A tryptophan on a helix, with arginines nearby, marks this site on the target, a NIPSNAP domain-containing protein from Actinomycetes. The binder is a nanobody with binding loops CDR1, CDR2 and CDR3.

Target: MPRTTQLRTYTIREGLLDEWAGKWRDLVVPLRLELGFEIGGAWLDRERSQFIWLISYEGEDTFEEANERYWASPKREALGLDPAEYLVGRDVRVVDPVQ

Starting nanobody: AVQLQASGGGFVQPGGSLRLSCAASGFTFSRYSMNWFRQAPGKEREFVSEIWGGGDITYYADSVKGRFTISRDNSKNTVYLQMNSLRAEDTATYYCAKGYFDFVPSKDYTYWGQGTQVTVSS

Predicted structure:
């Protein structure tokens, strides 16, 4: 299946931006990499309390199918990380590379 | 096993209203977002609405914004879609889905259960 890249912008509850980023780095990133995702970068916009990152997937199946496996994974549940405690909004876009 | 049972569809005249329900079981309902999708014959399944686990964060497709309202009752493991000002283009089979906050609404995939048919015709 073709490579899919998502640009994700999460709006984080005031005061929790650094805590979210730390948990994302320590808990989310290792599991995403284990499941075949690639992380293209991550950034903070402190004025807007936003966490911005790029995630990609290319495999025998679609990004959406791989993302379902991530959420259904016992390892994901075991993280004990509930995004609703941190996020107040999200914007997710499929993006293409400049050629 | 996750079970999702959508109901409440029917025939309605343009401008009319319907309320869809989706009963869920097999997972901790309040920890997940819930989504509505719809599919007209010969078309891809498309996103309609999403509600996050706490019930206070919602999203709508532009085509339904202002006319449809999603809600949930976590004590009954049920998500609802109130559809007002219905139009012929709202005719479709409506499906509910267990969602994740990072779910991309533009892609087809198969979730659980059968949908409920909504037909808007004069």
């Amino acid at each position: 299946m073709p490579r899919t890249t998502q640009l994700r912008t999460y709006t984080i509850r005031e005061g929790l931006l650094d805590e979210w980023a730390g948990k994302w780095r320590d808990l989310v990133v290792p599991l995403r990499l284990e499941l075949g995702f690639e992380i293209g970068g991550a950034w903070l916009d402190r004025e807007r309390s936003q966490f911005i990152w790029l995630i990609s997937y290319e495999g025998e199946d679609t990004f959406e199918e791989a993302n379902e496996r991530y959420w259904a994974s016992p390892k994901r549940e075991a993280l004990g990380l509930d995004p609703a405690e941190y996020l107040v909004g999200r914007d997710v876009r499929v993006v293409d590379p400049v050629q | 096993a996750v079970q999702l049972q959508a109901s409440g569809g029917g025939f309605v005249q343009p401008g009319g209203s319907l309320r869809l329900s989706c009963a869920a079981s097999g997972f901790t309902f309040s920890r997940y977002s819930m989504n509505w999708f719809r599919q007209a014959p010969g078309k891809e399944r498309e996103f309609v609405s999403e509600i996050w686990g706490g019930g206070d964060i919602t999203y709508y497709a532009d085509s339904v914004k202002g006319r449809f309202t999603i809600s949930r009752d976590n004590s009954k493991n049920t998500v609802y879609l109130q559809m007002n000002s219905l139009r012929a283009e709202d005719t479709a089979t409506y499906y509910c889905a267990k969602g994740y906050f990072d779910f991309v609404p533009s892609k087809d995939y198969t979730y659980w259960g059968q949908g409920t048919q909504v037909t808007v015709s004069s």

Numbering is sequential along each chain, not an antibody scheme. All structures and binding outcomes here are computer predictions, not measurements. Each design makes one substitution in the incumbent, the best binder so far, and is compared with it.

## Design 1: F103Q

Problem: In CDR3, F103 grazes target R90. Is F103Q predicted to let the binder engage more strongly?

Solution: Yes, more strongly, and it is kept. Q103 only brushes target E68 and R90, but binder T110 gains a hydrogen bond to E68, so the benefit may be indirect.

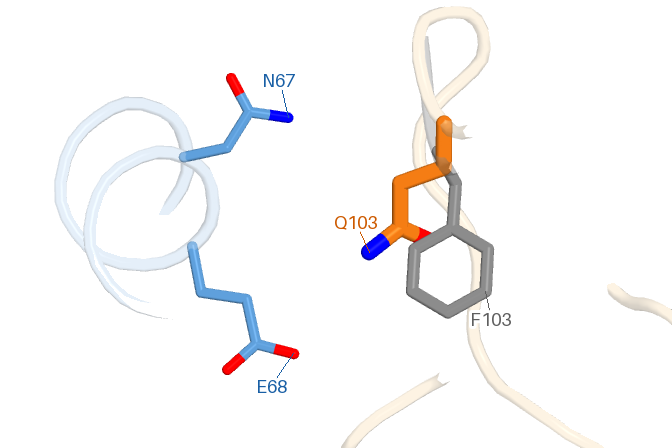
F103Q near target N67 and E68, with the old side chain gray, the new one orange and target residues blue. Each close-up shows one of several predicted models, with close polar atoms joined by dashes; the discussion ignores those that don't recur across predictions.

## Design 2: I57V

Problem: In the incumbent's CDR2, I57 lightly touches target R13 and L87. Would modelled binding be better or worse after I57V?

Solution: Better, making this the incumbent. V57 and binder W52 both settle against target V88, suggesting that the smaller side chain allows a closer fit.

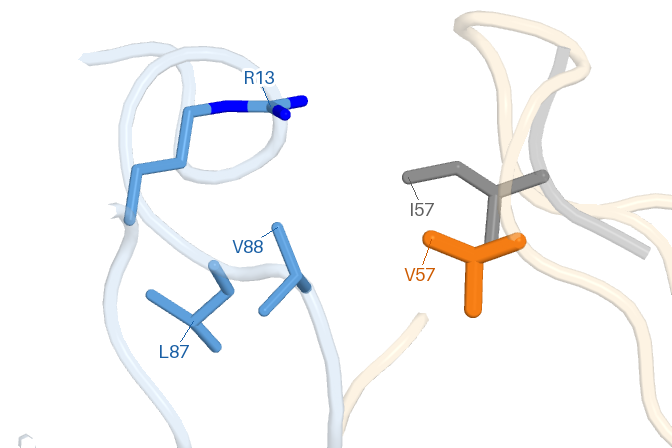
I57V beside target R13, L87 and V88.

## Design 3: Q103F

Problem: Binder Q103 skims target E64, N67, E68 and R90. How does reverting it with Q103F affect predicted binding?

Solution: Negatively. The ring makes scant contact with target E68 and R90, and binder D56 loses its salt bridge to target R13. Glutamine seems better suited to these polar surroundings.

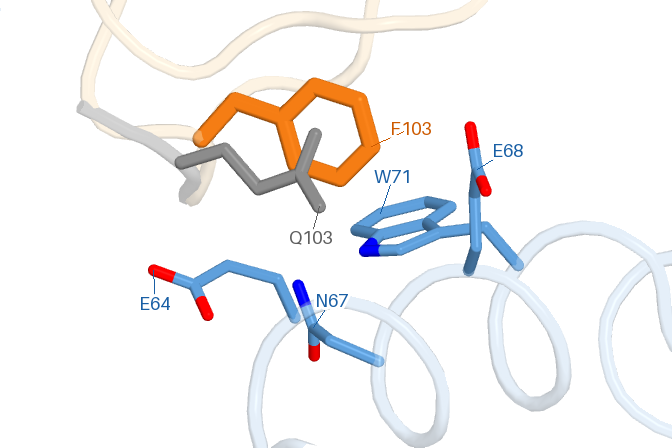
Q103F with target E64, N67, E68 and W71.

## Design 4: V57Y

Problem: Binder V57 rests on target V88. Is the V57Y variant expected to hold on as well?

Solution: No, less well. Tyrosine lies against target G89 instead, and binder Y59 loses its hydrogen bond to the backbone of target R90. The added bulk may displace CDR2.

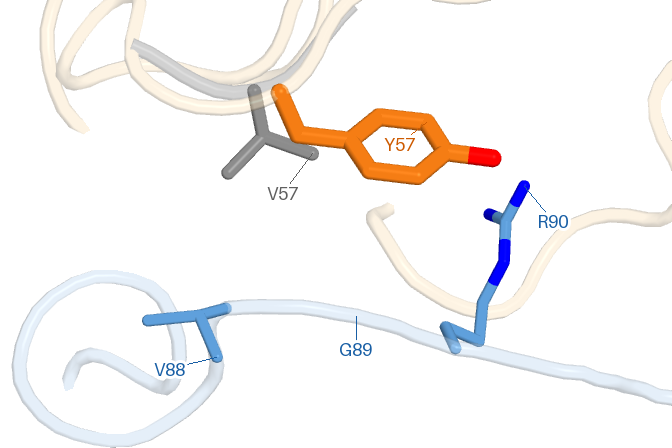
V57Y beside target V88, G89 and R90.

## Design 5: Q103Y

Problem: Binder Q103 sits loosely among target E64, N67, E68 and R90. Does Q103Y hurt computed binding?

Solution: Yes, it suffers. Tyrosine merely brushes target E64, N67 and R90. Even with a hydroxyl, an aromatic ring appears a poor replacement for the flexible amide.

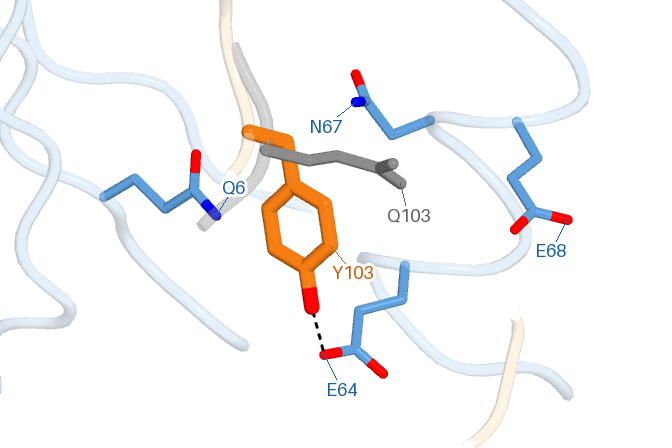
Q103Y with target Q6, E64, N67 and E68.

## Design 6: F101G

Problem: In CDR3, F101 presses on target P83, while its backbone hydrogen-bonds to target R90. Is predicted binding weaker or stronger with F101G?

Solution: Much weaker. The variant cannot be placed reliably on the target. Glycine removes the ring, which probably anchors the loop.

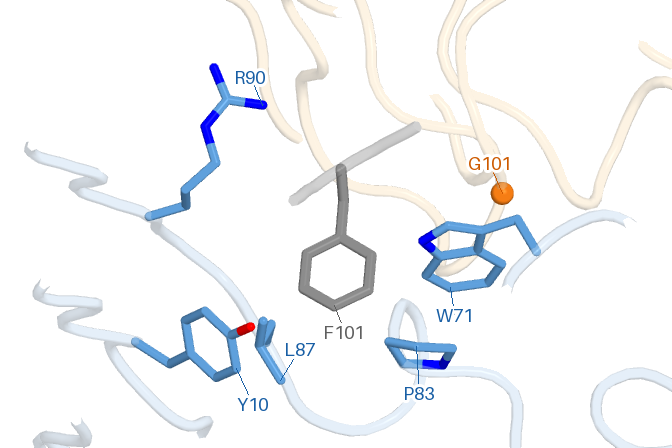
F101G laid onto the incumbent's pose, with target W71, P83 and R90.

## Design 7: Y100K

Problem: In CDR3, Y100 lies against target E68 and W71. Will Y100K make the modelled binder engage more strongly?

Solution: No, less strongly. Lysine forms a salt bridge with target E68 and still meets W71. The charge pair may not repay the cost of drawing lysine out of water.

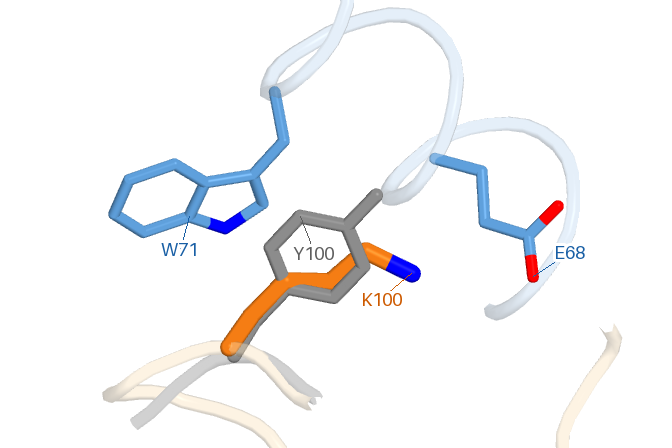
Y100K beside target E68 and W71.

## Design 8: D102M

Problem: In CDR3, D102 forms salt bridges with target R8 and R32, hydrogen-bonds to N67 and W71, and packs against R8 and W71. Its backbone also bonds to R8. Is binding expected to be better or worse after D102M?

Solution: Far worse. No dependable bound arrangement emerges. Methionine lacks the charged oxygens that presumably hold this network together.

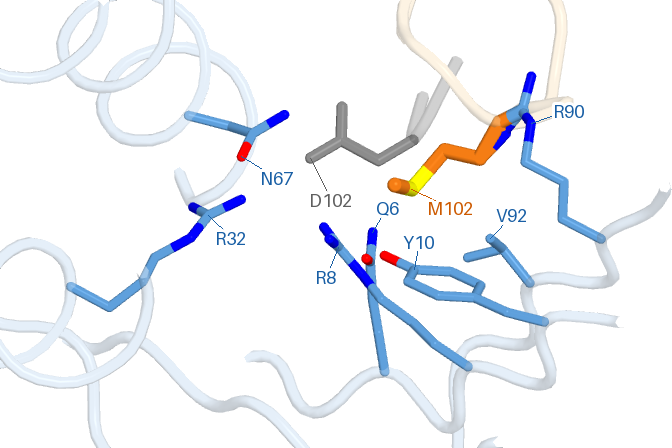
D102M among target R8, R32 and N67.

## Design 9: D56I

Problem: In CDR2, D56 forms a salt bridge with target R13. How is computed binding affected by D56I?

Solution: Negatively. Isoleucine finds no lasting partner, and binder W52 loses its packing against target V88. The charge pair likely helps seat the loop.

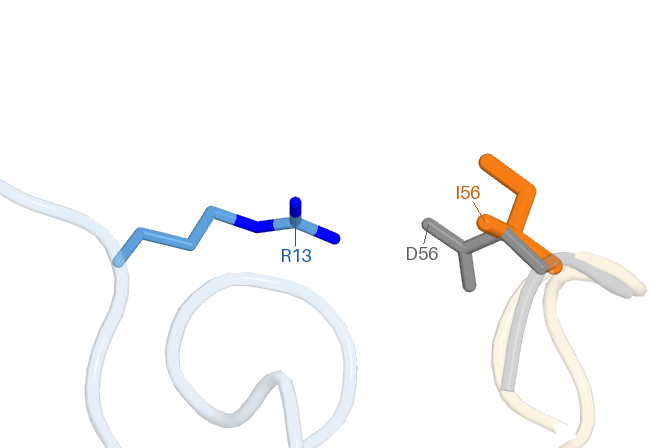
D56I near target R13.

## Design 10: D102Q

Problem: Binder D102 pairs with target R8 and R32. Is the D102Q variant predicted to hold on as well?

Solution: No, far less well. Its position on the target becomes uncertain. Glutamine can hydrogen-bond but is longer and neutral, so polarity alone seems insufficient.

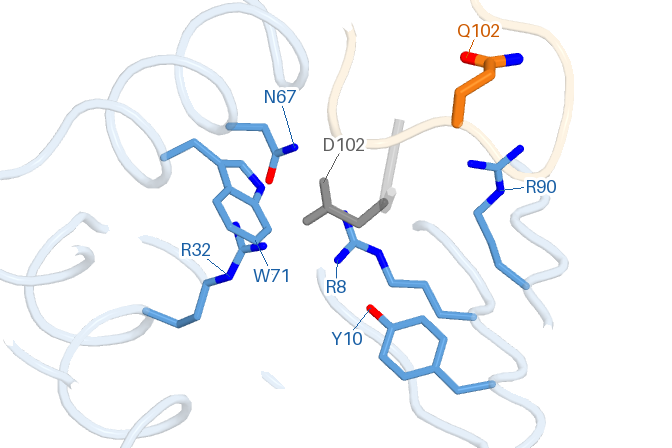
D102Q laid onto the incumbent's pose, with target R8, R32, N67 and W71.

## Design 11: Y100M

Problem: Binder Y100 leans on target E68 and W71. Does Y100M harm modelled binding?

Solution: No, it is essentially neutral, and the incumbent stays. Methionine retains only the packing against target W71, suggesting that an uncharged, hydrophobic contact there is enough.

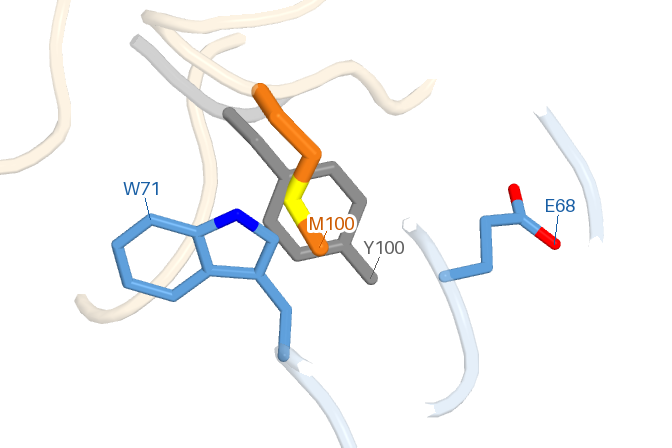
Y100M beside target E68 and W71.

## Design 12: D102K

Problem: Binder D102 offers its negative charge to target R8 and R32. Is binding expected to be weaker or stronger with D102K?

Solution: Much weaker. There is no trustworthy structure to inspect, but the arginines would plausibly repel a positive lysine.

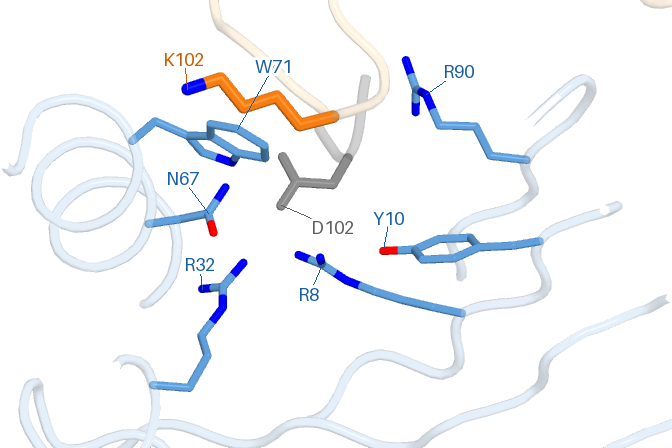
D102K among target R8, R32, N67 and W71.

## Design 13: V57F

Problem: Binder V57 nestles against target V88. Is V57F predicted to make the binder engage more strongly?

Solution: No, less strongly. Phenylalanine hardly meets target V88, and binder Y59 again loses its bond to the target R90 backbone. Like tyrosine, it seems too large.

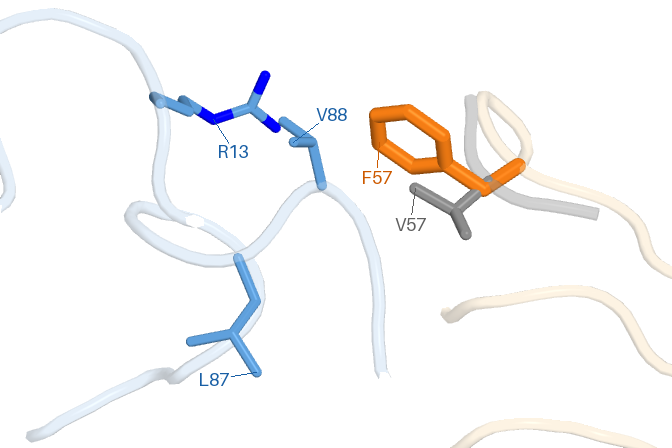
V57F beside target R13, L87 and V88.

## Design 14: D102H

Problem: Besides its salt bridges, binder D102 hydrogen-bonds to target N67 and W71. Would computed binding be better or worse after D102H?

Solution: Far worse. The binder's placement is unresolved. Histidine's polar ring apparently cannot stand in for a compact negative group.

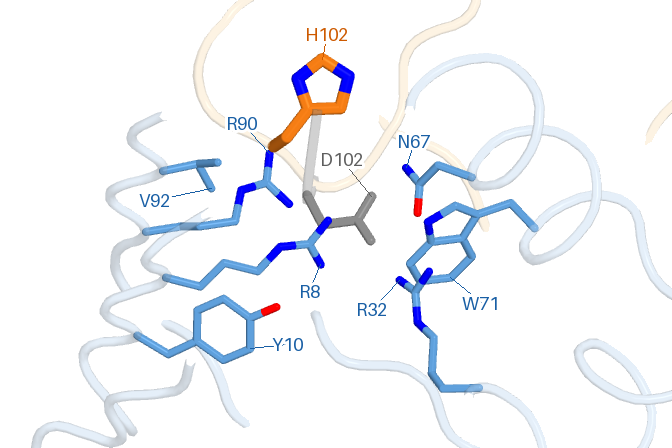
D102H among target R8, R32, N67 and W71.

## Design 15: W52E

Problem: In CDR2, W52 spreads across target L87, V88, G89 and R90. How does W52E affect predicted binding?

Solution: Negatively. Glutamate gains a salt bridge to target R90 but gives up the broad packing, which is probably worth more.

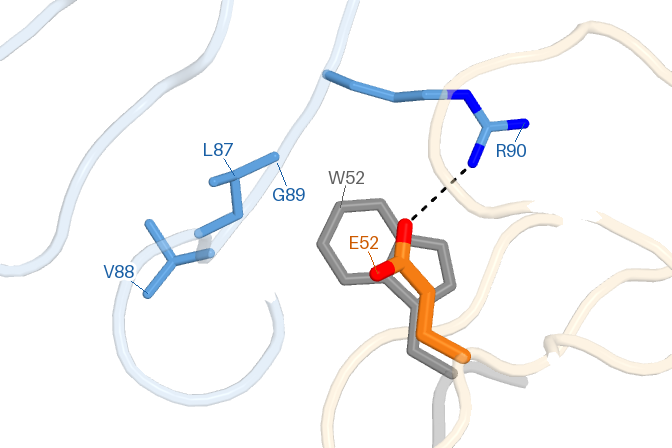
W52E along target L87, V88, G89 and R90.

## Design 16: V104N

Problem: In CDR3, V104 packs against target V92. Is the V104N variant expected to hold on as well?

Solution: Yes, and far better, so it becomes the incumbent. N104 hydrogen-bonds to the backbone of target V92, while binder Q103 gains a hydrogen bond to target Q6 and packing against N67. The amide may pin the loop to the strand and position its neighbour.

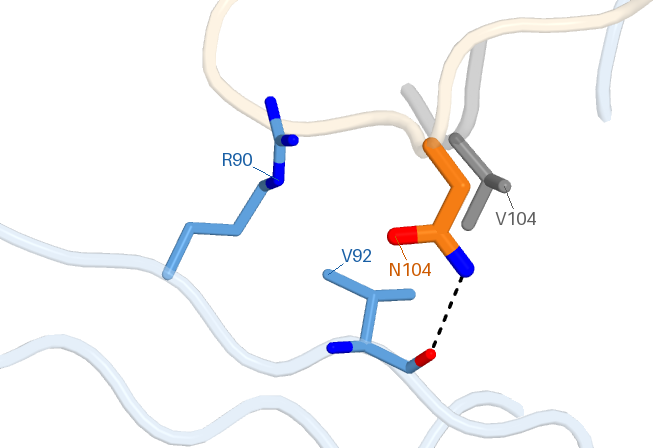
V104N beside target R90 and V92.

## Design 17: F101S

Problem: Binder F101 now rests on target W71 and P83, with its backbone bonded to R90. Does F101S hurt predicted binding?

Solution: Yes, severely. Serine keeps the backbone bond but loses the packing. Binder Q103 gains a hydrogen bond to target N67, yet binder D102 loses its own, along with packing on target R8. Binder Y32 also releases the target W71 backbone. The ring seems to organize the surrounding contacts.

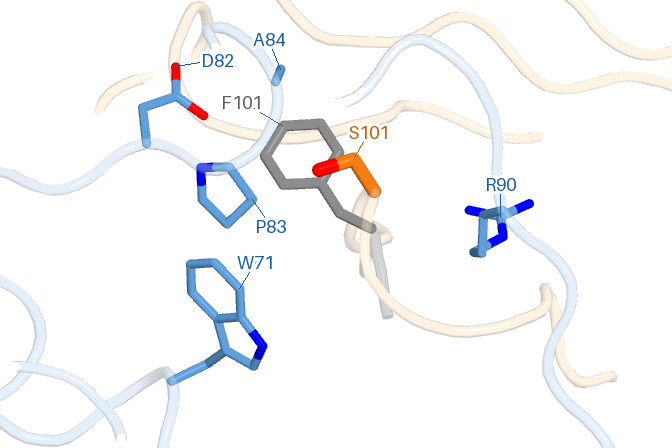
F101S with target W71, P83 and R90.

## Design 18: D102F

Problem: Binder D102 still links target R8, R32, N67 and W71. Is modelled binding weaker or stronger with D102F?

Solution: Much weaker. No convincing complex results, even with N104 present. A bulky, uncharged ring presumably leaves the polar partners unsatisfied.

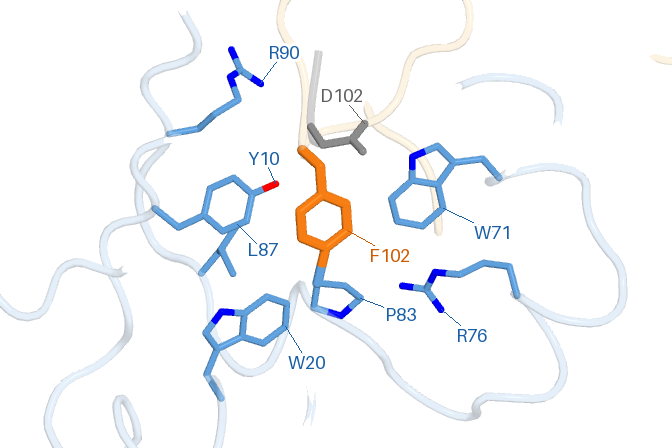
D102F with target Y10, W71, P83 and L87.

## Design 19: R31S

Problem: In CDR1, R31 forms a salt bridge with target E77. Is R31S predicted to let the binder engage more strongly?

Solution: No, about as strongly, and the incumbent stands. Serine loses the bridge and just grazes target W71, so that charge pair probably contributes little.

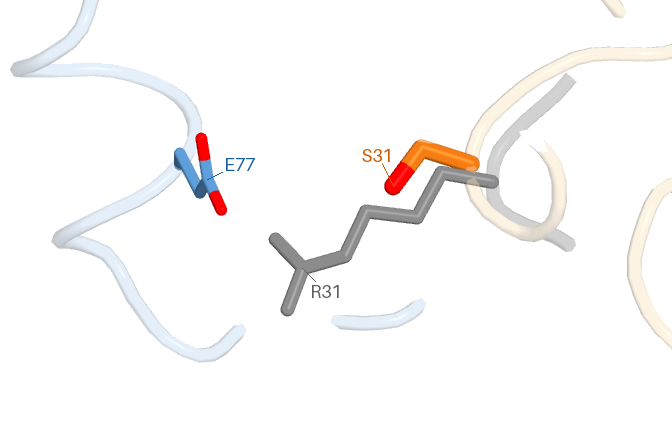
R31S with target E77.

## What the predictions favor

The best binder overall is design 16, carrying F103Q, I57V and V104N. It is predicted to bind far better than the start, with moderate confidence in its interface.

Final nanobody: AVQLQASGGGFVQPGGSLRLSCAASGFTFSRYSMNWFRQAPGKEREFVSEIWGGGDVTYYADSVKGRFTISRDNSKNTVYLQMNSLRAEDTATYYCAKGYFDQNPSKDYTYWGQGTQVTVSS

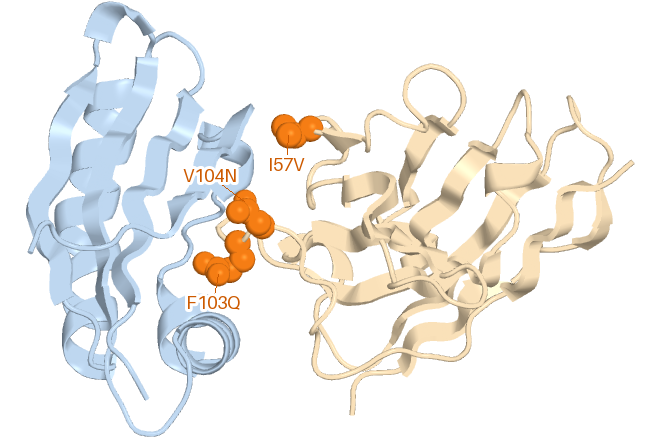
The final complex, with the target pale blue, the binder pale orange and side chains that differ from the start as orange spheres.

The predictions favor a CDR3 anchored by F101 against target W71 and P83, and by D102 against target R8 and R32. Nearby, they prefer uncharged packing from tyrosine or methionine at binder position 100, glutamine at 103, and asparagine at 104 to reach the target backbone. In CDR2, they favor broad W52 and small V57 against target V88, with acidic D56 facing target R13.

They argue against stripping the ring from binder position 101, removing the negative charge at 102 or 56, and placing aromatic rings at 57 or 103. They also disfavor swapping the aromatic side chain at 52 or 100 for a charged one, even when it makes a new salt bridge.